Biochemist: The target is a putative cold shock protein from Piroplasmida: MTRLNGVCKWFNNKKGYGFITLENGEDVFVHQSEIYADGFRSLHENEKVELEVIMDNNRKKAIHVTGPNGTHVTGTNSHYGRNDNDKFNDGYNRY

The starting nanobody, numbered sequentially along its chain, is: QVQLVESGGGLVQAGGSLRLSCAASGFTMNVHGTWWYRQAPGKEREWVAAIYPAIGLIWYADSVKGRFTISRDNAKNTVYLQMNSLKPEDTAVYYCNVRILISPDNDLQYWGQGTQVTVSA

Backbone model:
């Protein structure tokens, strides 16, 4: 599978999904379950990512979504010595 | 209300240079990104370059890396494509596409009319 570059267009933390715009301008769906994160699986608007794309029910979907060079994504978490779970009280498991 | 005007195309010998412009009128504040595409006669449209102004991120198609440079002048609301070391295979109509994000499932896309680039051997 081919690794592609993209930028997070938007991501809804409560619903656990969003869209990534690829280098070539195509938009692809991303679900939080495909996000490689250290902690809460989310993306920030305009965050640079790497991914692979599959077809699912005639729609393109992102899989194996990471930061640059296979790193954890940045997302919406803070590193100031705290795990703040109140941001993620929707139905999605952070782990 | 927003219109895009491409300019700067023309006829040039191989090895030459051109600078394309994509000027937006009807000013927009929240451009998600600007893409350049090209289409040669009888071929599918192909992506050339992209710029994401909020983060300054720039990408190029492999076929143009090292020869083309995309840039933005925010004061003029214009994106440029500097094309150096032009080859006959760069001959195409070049289009710019500007996107503005409105909502999760909705964005506005604006296309220019295209500008012809012809590179003679």
């Amino acid at each position: 599978m081919t690794r592609l570059n993209g930028v997070c267009k938007w991501f809804n933390n409560k619903k656990g999904y969003g869209f990534i715009t690829l280098e070539n301008g195509e938009d692809v769906f991303v679900h939080q379950s495909e996000i490689y994160a250290d902690g809460f699986r989310s993306l920030h608007e305009n965050e640079k990512v790497e991914l692979e794309v599959i077809m699912d029910n005639n729609r393109k979907k992102a899989i194996h979504v990471t930061g640059p060079n296979g790193t954890h994504v940045t997302g919406t978490n803070s590193h100031y010595g705290r795990n703040d779970n109140d941001k993620f009280n929707d139905g999605y498991n952070r782990y | 209300q927003v219109q895009l005007v491409e300019s700067g195309g023309g006829l040039v010998q191989a090895g030459g240079s051109l600078r394309l412009s994509c000027a937006a009128s009807g000013f927009t504040m929240n451009v998600h990104g600007t893409w350049w595409y090209r289409q040669a006669p009888g071929k599918e449209r192909e992506w050339v370059a992209a710029i994401y102004p909020a983060i300054g991120l720039i990408w190029y198609a492999d076929s143009v890396k090292g020869r083309f440079t995309i840039s933005r002048d925010n004061a003029k609301n214009t994106v440029y494509l500097q094309m150096n070391s032009l080859k006959p295979e760069d001959t195409a109509v070049y289009y710019c596409n500007v996107r503005i994000l409105i909502s999760p499932d909705n964005d506005l896309q604006y296309w220019g009319q295209g500008t012809q680039v012809t590179v003679s051997a």

Structural biologist: All the structures and effects here come from computation, not from experimental measurement.

Biochemist: What does D107W do in the nanobody's CDR3?

Structural biologist: Asp107 forms a salt bridge with the target's Lys9, though it also lies near the like-charged Asp27. With tryptophan, predicted affinity is lower. The ring rests against Lys9 but cannot pair with its charge, which probably costs more than escaping Asp27 gains. The starting sequence remains the working design.

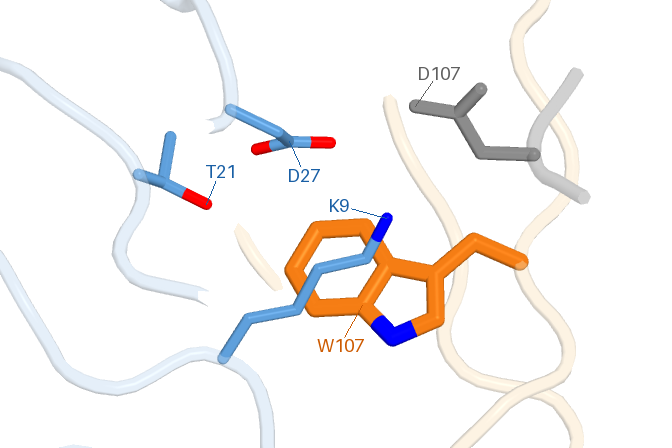
D107W beside target Lys9, Thr21 and Asp27, with the old side chain gray, the new one orange and target residues blue. Throughout, dashed lines are the polar contacts of just the one model drawn; only those that persist from model to model count as bonds in the text.

Biochemist: What about Y52S, in CDR2?

Structural biologist: Tyr52 packs against Val7 on a target strand. Predicted affinity is much lower for this variant, which has no reliable docked position. Serine may be too small and polar to cover a valine.

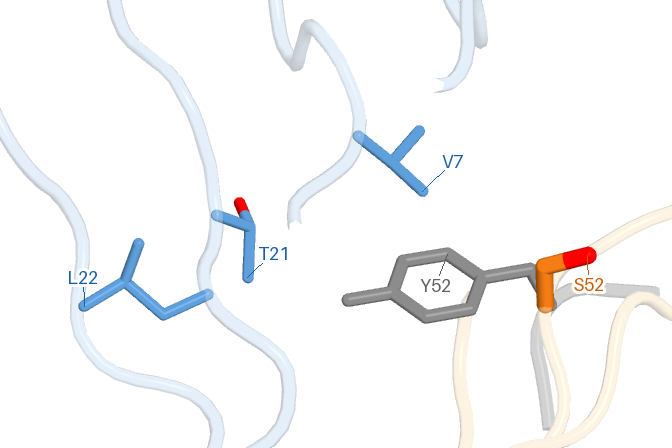
Y52S laid onto the earlier pose, near target Val7, Thr21 and Leu22.

Biochemist: And I55K, in the same loop?

Structural biologist: Ile55 lies against the target's Val7 and Asn46. Lysine gives a far lower predicted affinity, again without a trustworthy pose. A charged, flexible side chain is presumably a poor substitute for a compact nonpolar one here.

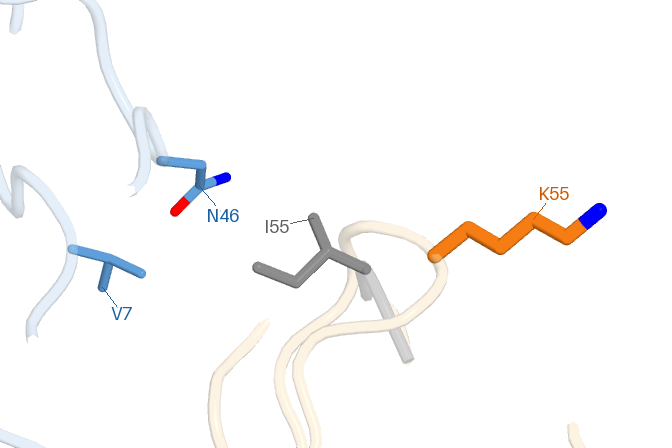
I55K with target Val7 and Asn46.

Biochemist: Suppose Y52F and I55T come together?

Structural biologist: Both original residues touch the target's Val7, and Ile55 also meets Asn46. The pair lowers predicted affinity. Phe52 reaches Val7, Thr21 and Glu23, but Thr55 only grazes Asn46. Lost packing at 55 could be responsible, though this variant cannot separate the two effects.

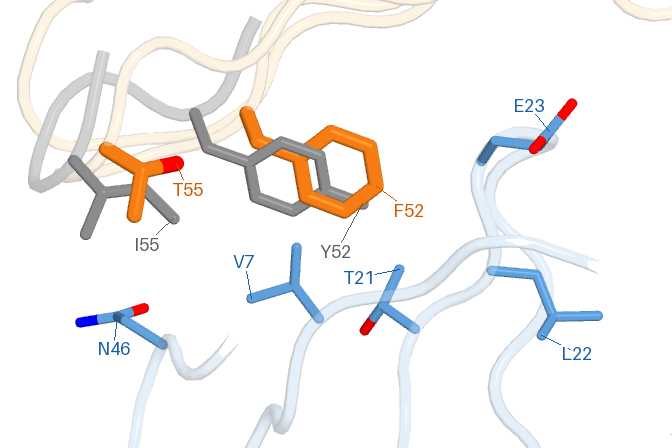
Y52F and I55T among target Val7, Thr21, Leu22, Glu23 and Asn46.

Biochemist: How do R99W and P104N fare in CDR3?

Structural biologist: Arg99 packs on the target's Gly25 and hydrogen-bonds to its backbone. Pro104 sits against target Trp10 and bonds to it through its own backbone. Predicted affinity is far lower, and the model cannot place the nanobody with confidence. Losing either arginine's reach or proline's rigidity might explain it.

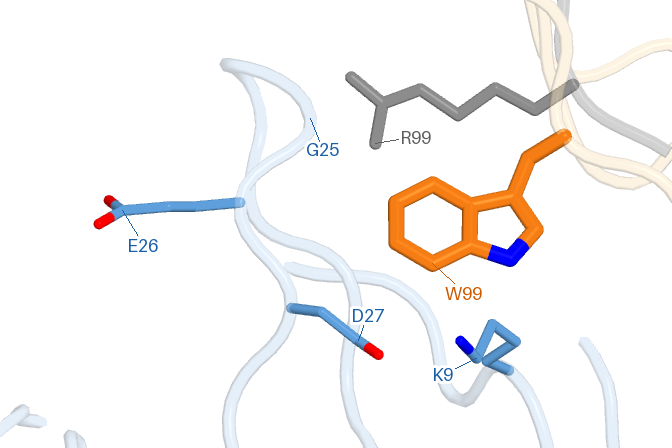
R99W near target Lys9, Gly25, Glu26 and Asp27.

Biochemist: What if Y52Q is paired with R99E?

Structural biologist: These replace the residues touching the target's Val7 and Gly25, respectively. The result is a much lower predicted affinity and no dependable pose. Glutamate would bring negative charge near the target's Glu26 and Asp27, and glutamine a polar group near Val7, so both are suspects.

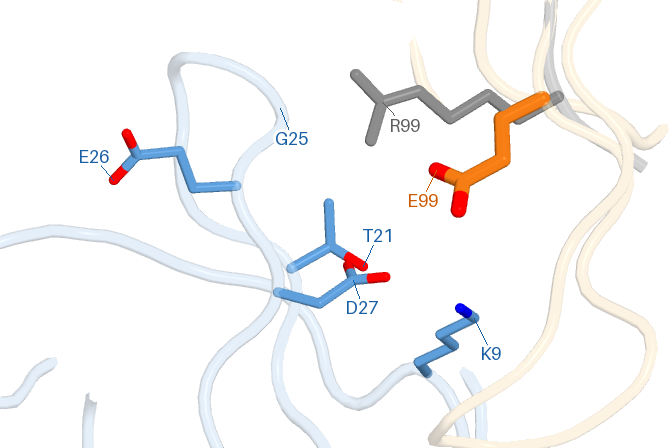
R99E laid onto the earlier pose, with target Lys9, Gly25, Glu26 and Asp27.

Biochemist: What happens with G33R and D105E?

Structural biologist: Gly33, in CDR1, has no consistent target contact, and Asp105, in CDR3, just brushes the target's Trp10. Predicted affinity is higher, so this becomes the working design. Glu105 now packs on Trp10, plausibly thanks to its extra methylene, while Arg33 lightly touches target Thr21. Framework Trp47 loses its hydrogen bond to the target's Glu23 backbone. Neither mutation can be credited alone.

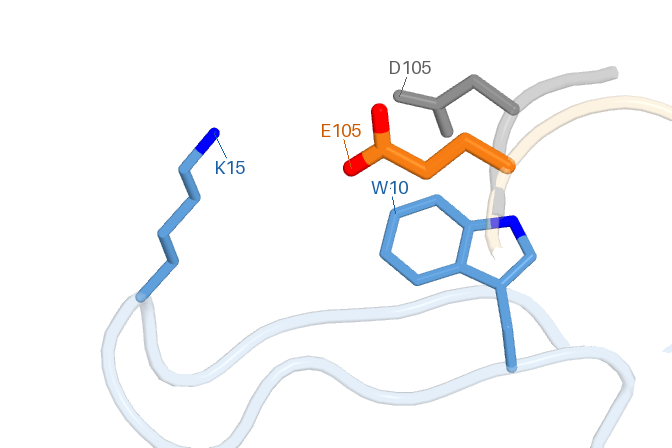
D105E by target Trp10 and Lys15, with the old binder laid onto the new pose.

Biochemist: And I55T by itself, on that background?

Structural biologist: Ile55 still packs on the target's Val7 and Asn46. With threonine, predicted affinity is much lower. Thr55 keeps Asn46 but loses Val7. Both side chains are branched, so the position seems to need isoleucine's size or nonpolar character.

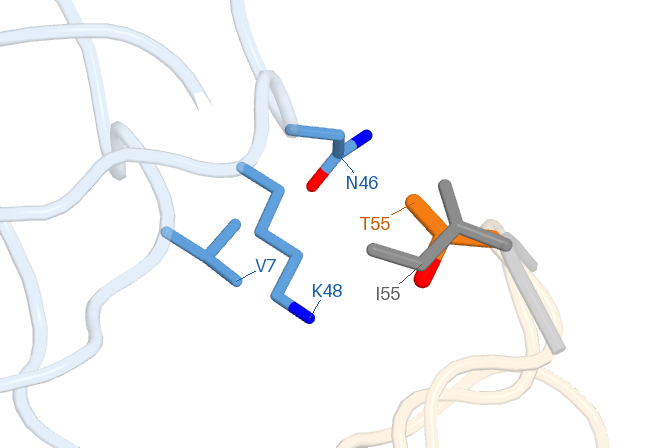
I55T with target Val7, Asn46 and Lys48.

Biochemist: What does L101K change in CDR3?

Structural biologist: Leu101 makes only glancing contact with the target's Lys9 and Glu45. Lysine brings a higher predicted affinity and joins the working design. It forms a salt bridge with Glu45, apparently turning an underused position into a charge pair.

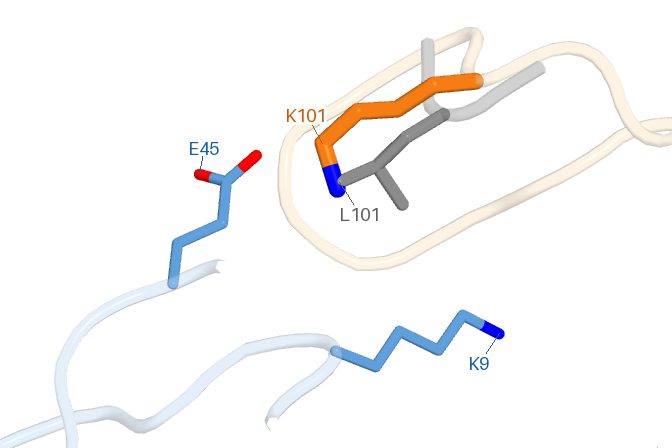
L101K with target Lys9 and Glu45.

Biochemist: How about two phenylalanines, L57F and P104F?

Structural biologist: Leu57, in CDR2, rests on the target's Lys48, while Pro104 now only skims Lys9 and Trp10. Predicted affinity comes out lower, so neither is kept. Yet Phe57 adds target Val7, Phe104 packs on Trp10 and Phe11, and Glu105 gains a backbone hydrogen bond to Trp10. The contacts do not explain the loss.

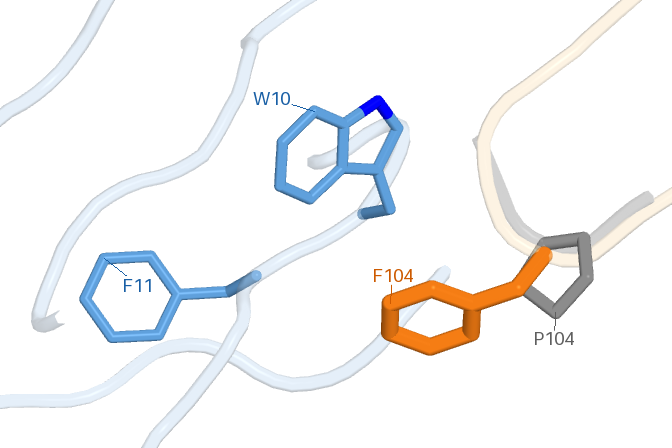
P104F beside target Trp10 and Phe11.

Biochemist: And R33I with D107E?

Structural biologist: Arg33 has no stable contact at this stage, and Asp107 pairs with the target's Lys9. This variant has lower predicted affinity. Glu107 touches Lys9 without the salt bridge and stays near Asp27, while Ile33 grazes Val7. Binder Trp47 regains its bond to Glu23, and Tyr52 shifts to Asn46, but both Tyr52 and Ile55 leave Val7. The lost bridge and the lost packing may each contribute.

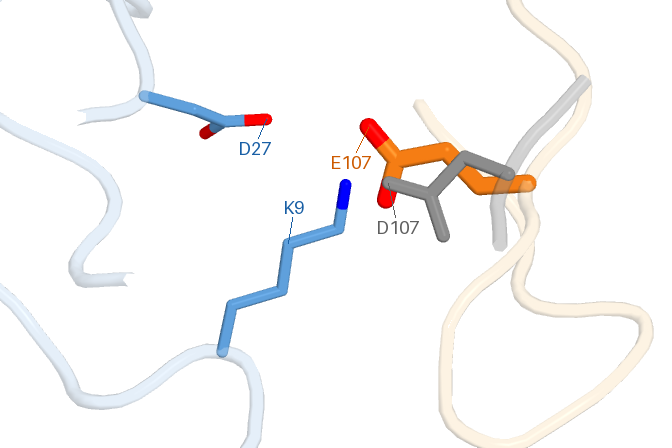
D107E with target Lys9 and Asp27.

Biochemist: What comes of R99L and E105V?

Structural biologist: Arg99 holds the target's Gly25 backbone, and Glu105 lies on Trp10. Together the mutations leave predicted affinity much lower. Val105 packs on target Trp10 and Phe88, but Leu99 finds no lasting partner. Leucine cannot donate arginine's hydrogen bond, a plausible cause, though the charge removed at 105 may matter too.

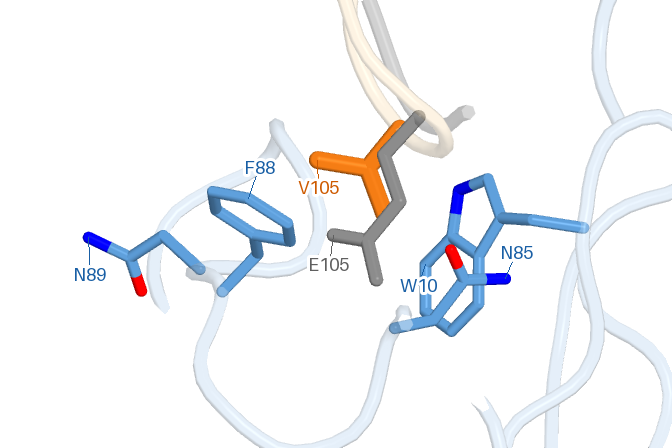
E105V near target Trp10, Asn85, Phe88 and Asn89, with the old binder laid onto the new pose.

Biochemist: What does Y52I do?

Structural biologist: It replaces the tyrosine that packs against the target's Val7. Predicted affinity is higher, and the working design takes up the mutation. Ile52 itself only brushes Val7 and Asn46, and binder Ile55 loses Val7. However, Arg33 now hydrogen-bonds to the target's Cys8 backbone, Thr21 and Asn46. Removing the ring may make room for arginine while keeping some nonpolar bulk. Serine failed to help here, but that was before Arg33 was present.

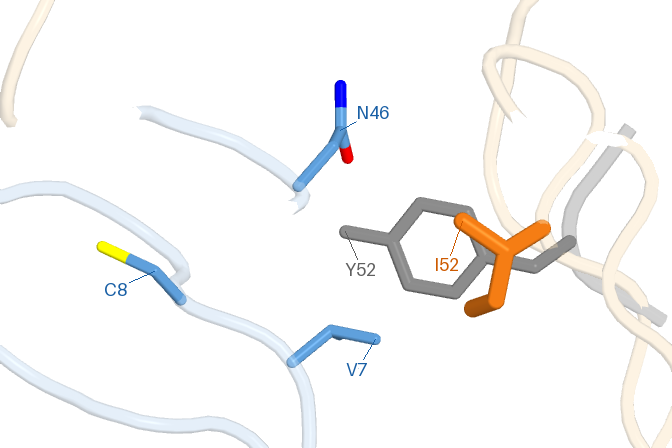
Y52I with target Val7, Cys8 and Asn46.

Biochemist: And W59Y, one aromatic for another?

Structural biologist: Trp59, in CDR2, spreads over the target's Gly6, Val7, Leu22 and Glu23. Tyrosine makes predicted affinity far lower. It touches only Asn5 and Glu23, suggesting that a single ring cannot span the patch that tryptophan covers.

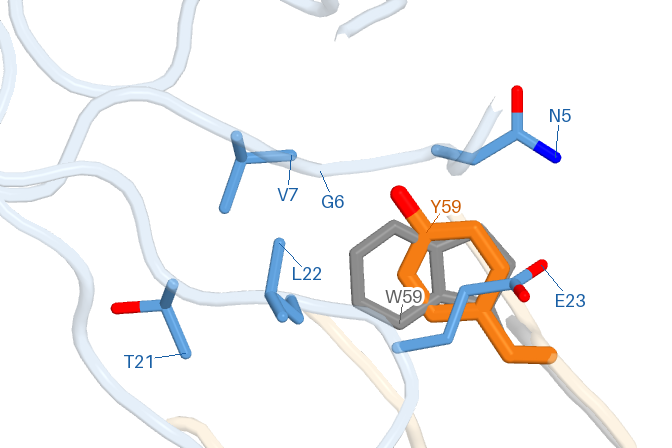
W59Y with target Asn5, Gly6, Val7, Leu22 and Glu23.

Biochemist: What about R33S and E105S together?

Structural biologist: Arg33 bonds to the target's Cys8, Thr21 and Asn46. Glu105 by now packs on Trp10, bonds to it through the backbone, hydrogen-bonds to Asn12 and forms a salt bridge with Lys15. Predicted affinity is much lower with the serines. Ser33 has no steady contact and Ser105 keeps only the Trp10 packing, although binder Trp47 recovers its bond to Glu23. Serine looks too short to sustain these networks, but their separate costs are unknown.

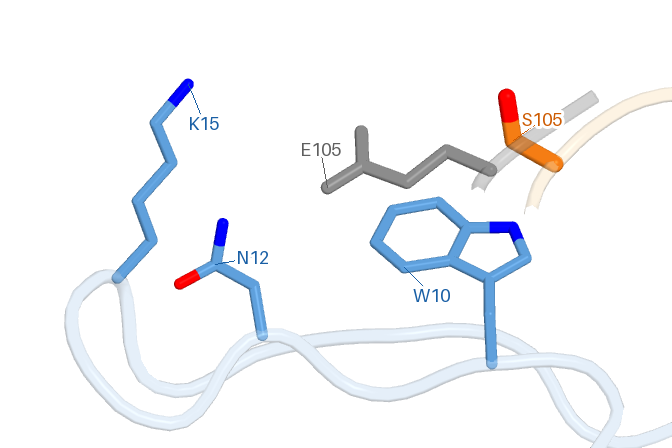
E105S with target Trp10, Asn12 and Lys15.

Biochemist: How does W59K behave?

Structural biologist: It removes the tryptophan lying across the target's Gly6, Val7, Leu22 and Glu23. Far lower predicted affinity follows. Lys59 makes a salt bridge with Glu23 and binder Ile55 returns to Val7, but the rest of tryptophan's packing disappears, as do Arg33's hydrogen bonds. As with tyrosine, lost coverage is the likely problem, and a charge pair does not make up for it.

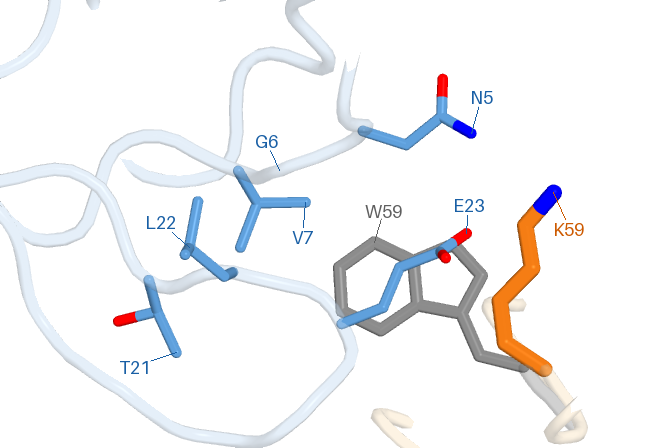
W59K with target Gly6, Val7, Leu22 and Glu23.

Biochemist: And I55L combined with R99Q?

Structural biologist: Ile55 now packs on the target's Asn46 and Lys48, and Arg99 still bonds to the Gly25 backbone. Predicted affinity is lower, so the working design stands. Leu55 meets Val7 and Asn46, whereas the shorter Gln99 hardly reaches Gly25. The missing hydrogen bond is a reasonable explanation, though leucine's different shape could contribute.

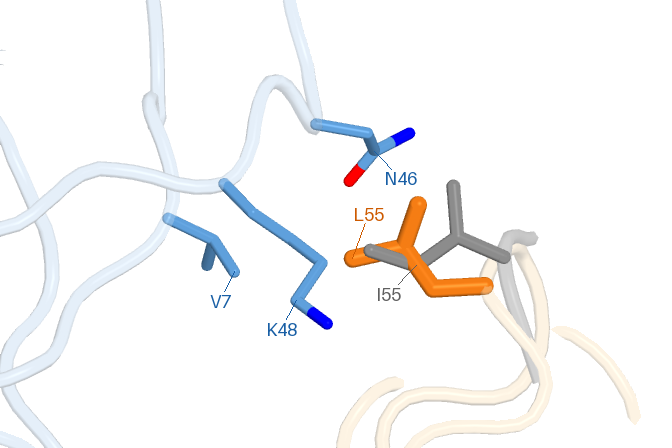
I55L with target Val7, Asn46 and Lys48.

Biochemist: Which design is best overall?

Structural biologist: The one carrying G33R, Y52I, L101K and D105E, with a confidently modelled interface and much higher predicted affinity than the start: QVQLVESGGGLVQAGGSLRLSCAASGFTMNVHRTWWYRQAPGKEREWVAAIIPAIGLIWYADSVKGRFTISRDNAKNTVYLQMNSLKPEDTAVYYCNVRIKISPENDLQYWGQGTQVTVSA

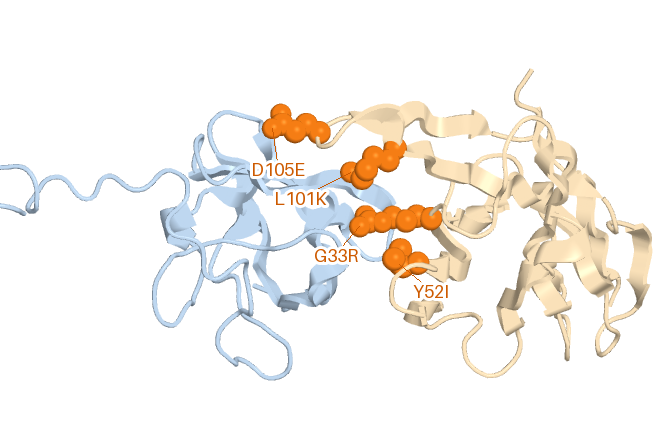
The final complex, with the target pale blue, the binder pale orange and the side chains that differ from the start as orange spheres.

Biochemist: So what does this target want from a binder?

Structural biologist: The predictions favor nonpolar packing on its strands, combined with polar side chains long enough to reach their partners. In CDR2, that means broad Trp59 over the target's Gly6, Val7, Leu22 and Glu23, with Ile55 and Leu57 by Lys48. Isoleucine is preferred to tyrosine at 52, seemingly because it lets Arg33 bond to target Cys8, Thr21 and Asn46. The binder's Trp35, Tyr37 and Trp47 hold the stretch around target Glu23 to Gly25, though none was varied.

In CDR3, they favor Arg99 against the target's Gly25 backbone and complementary charges: Lys101 with Glu45, Glu105 with Lys15 while lying on Trp10, and Asp107 with Lys9. The evidence for Arg99 and Glu105 comes only from paired mutations.

They disfavor polar or charged residues at 55, smaller side chains at 59, and giving up the salt bridge at 107. Extra aromatic contact, or a new salt bridge bought with lost packing, is no guarantee of higher predicted affinity.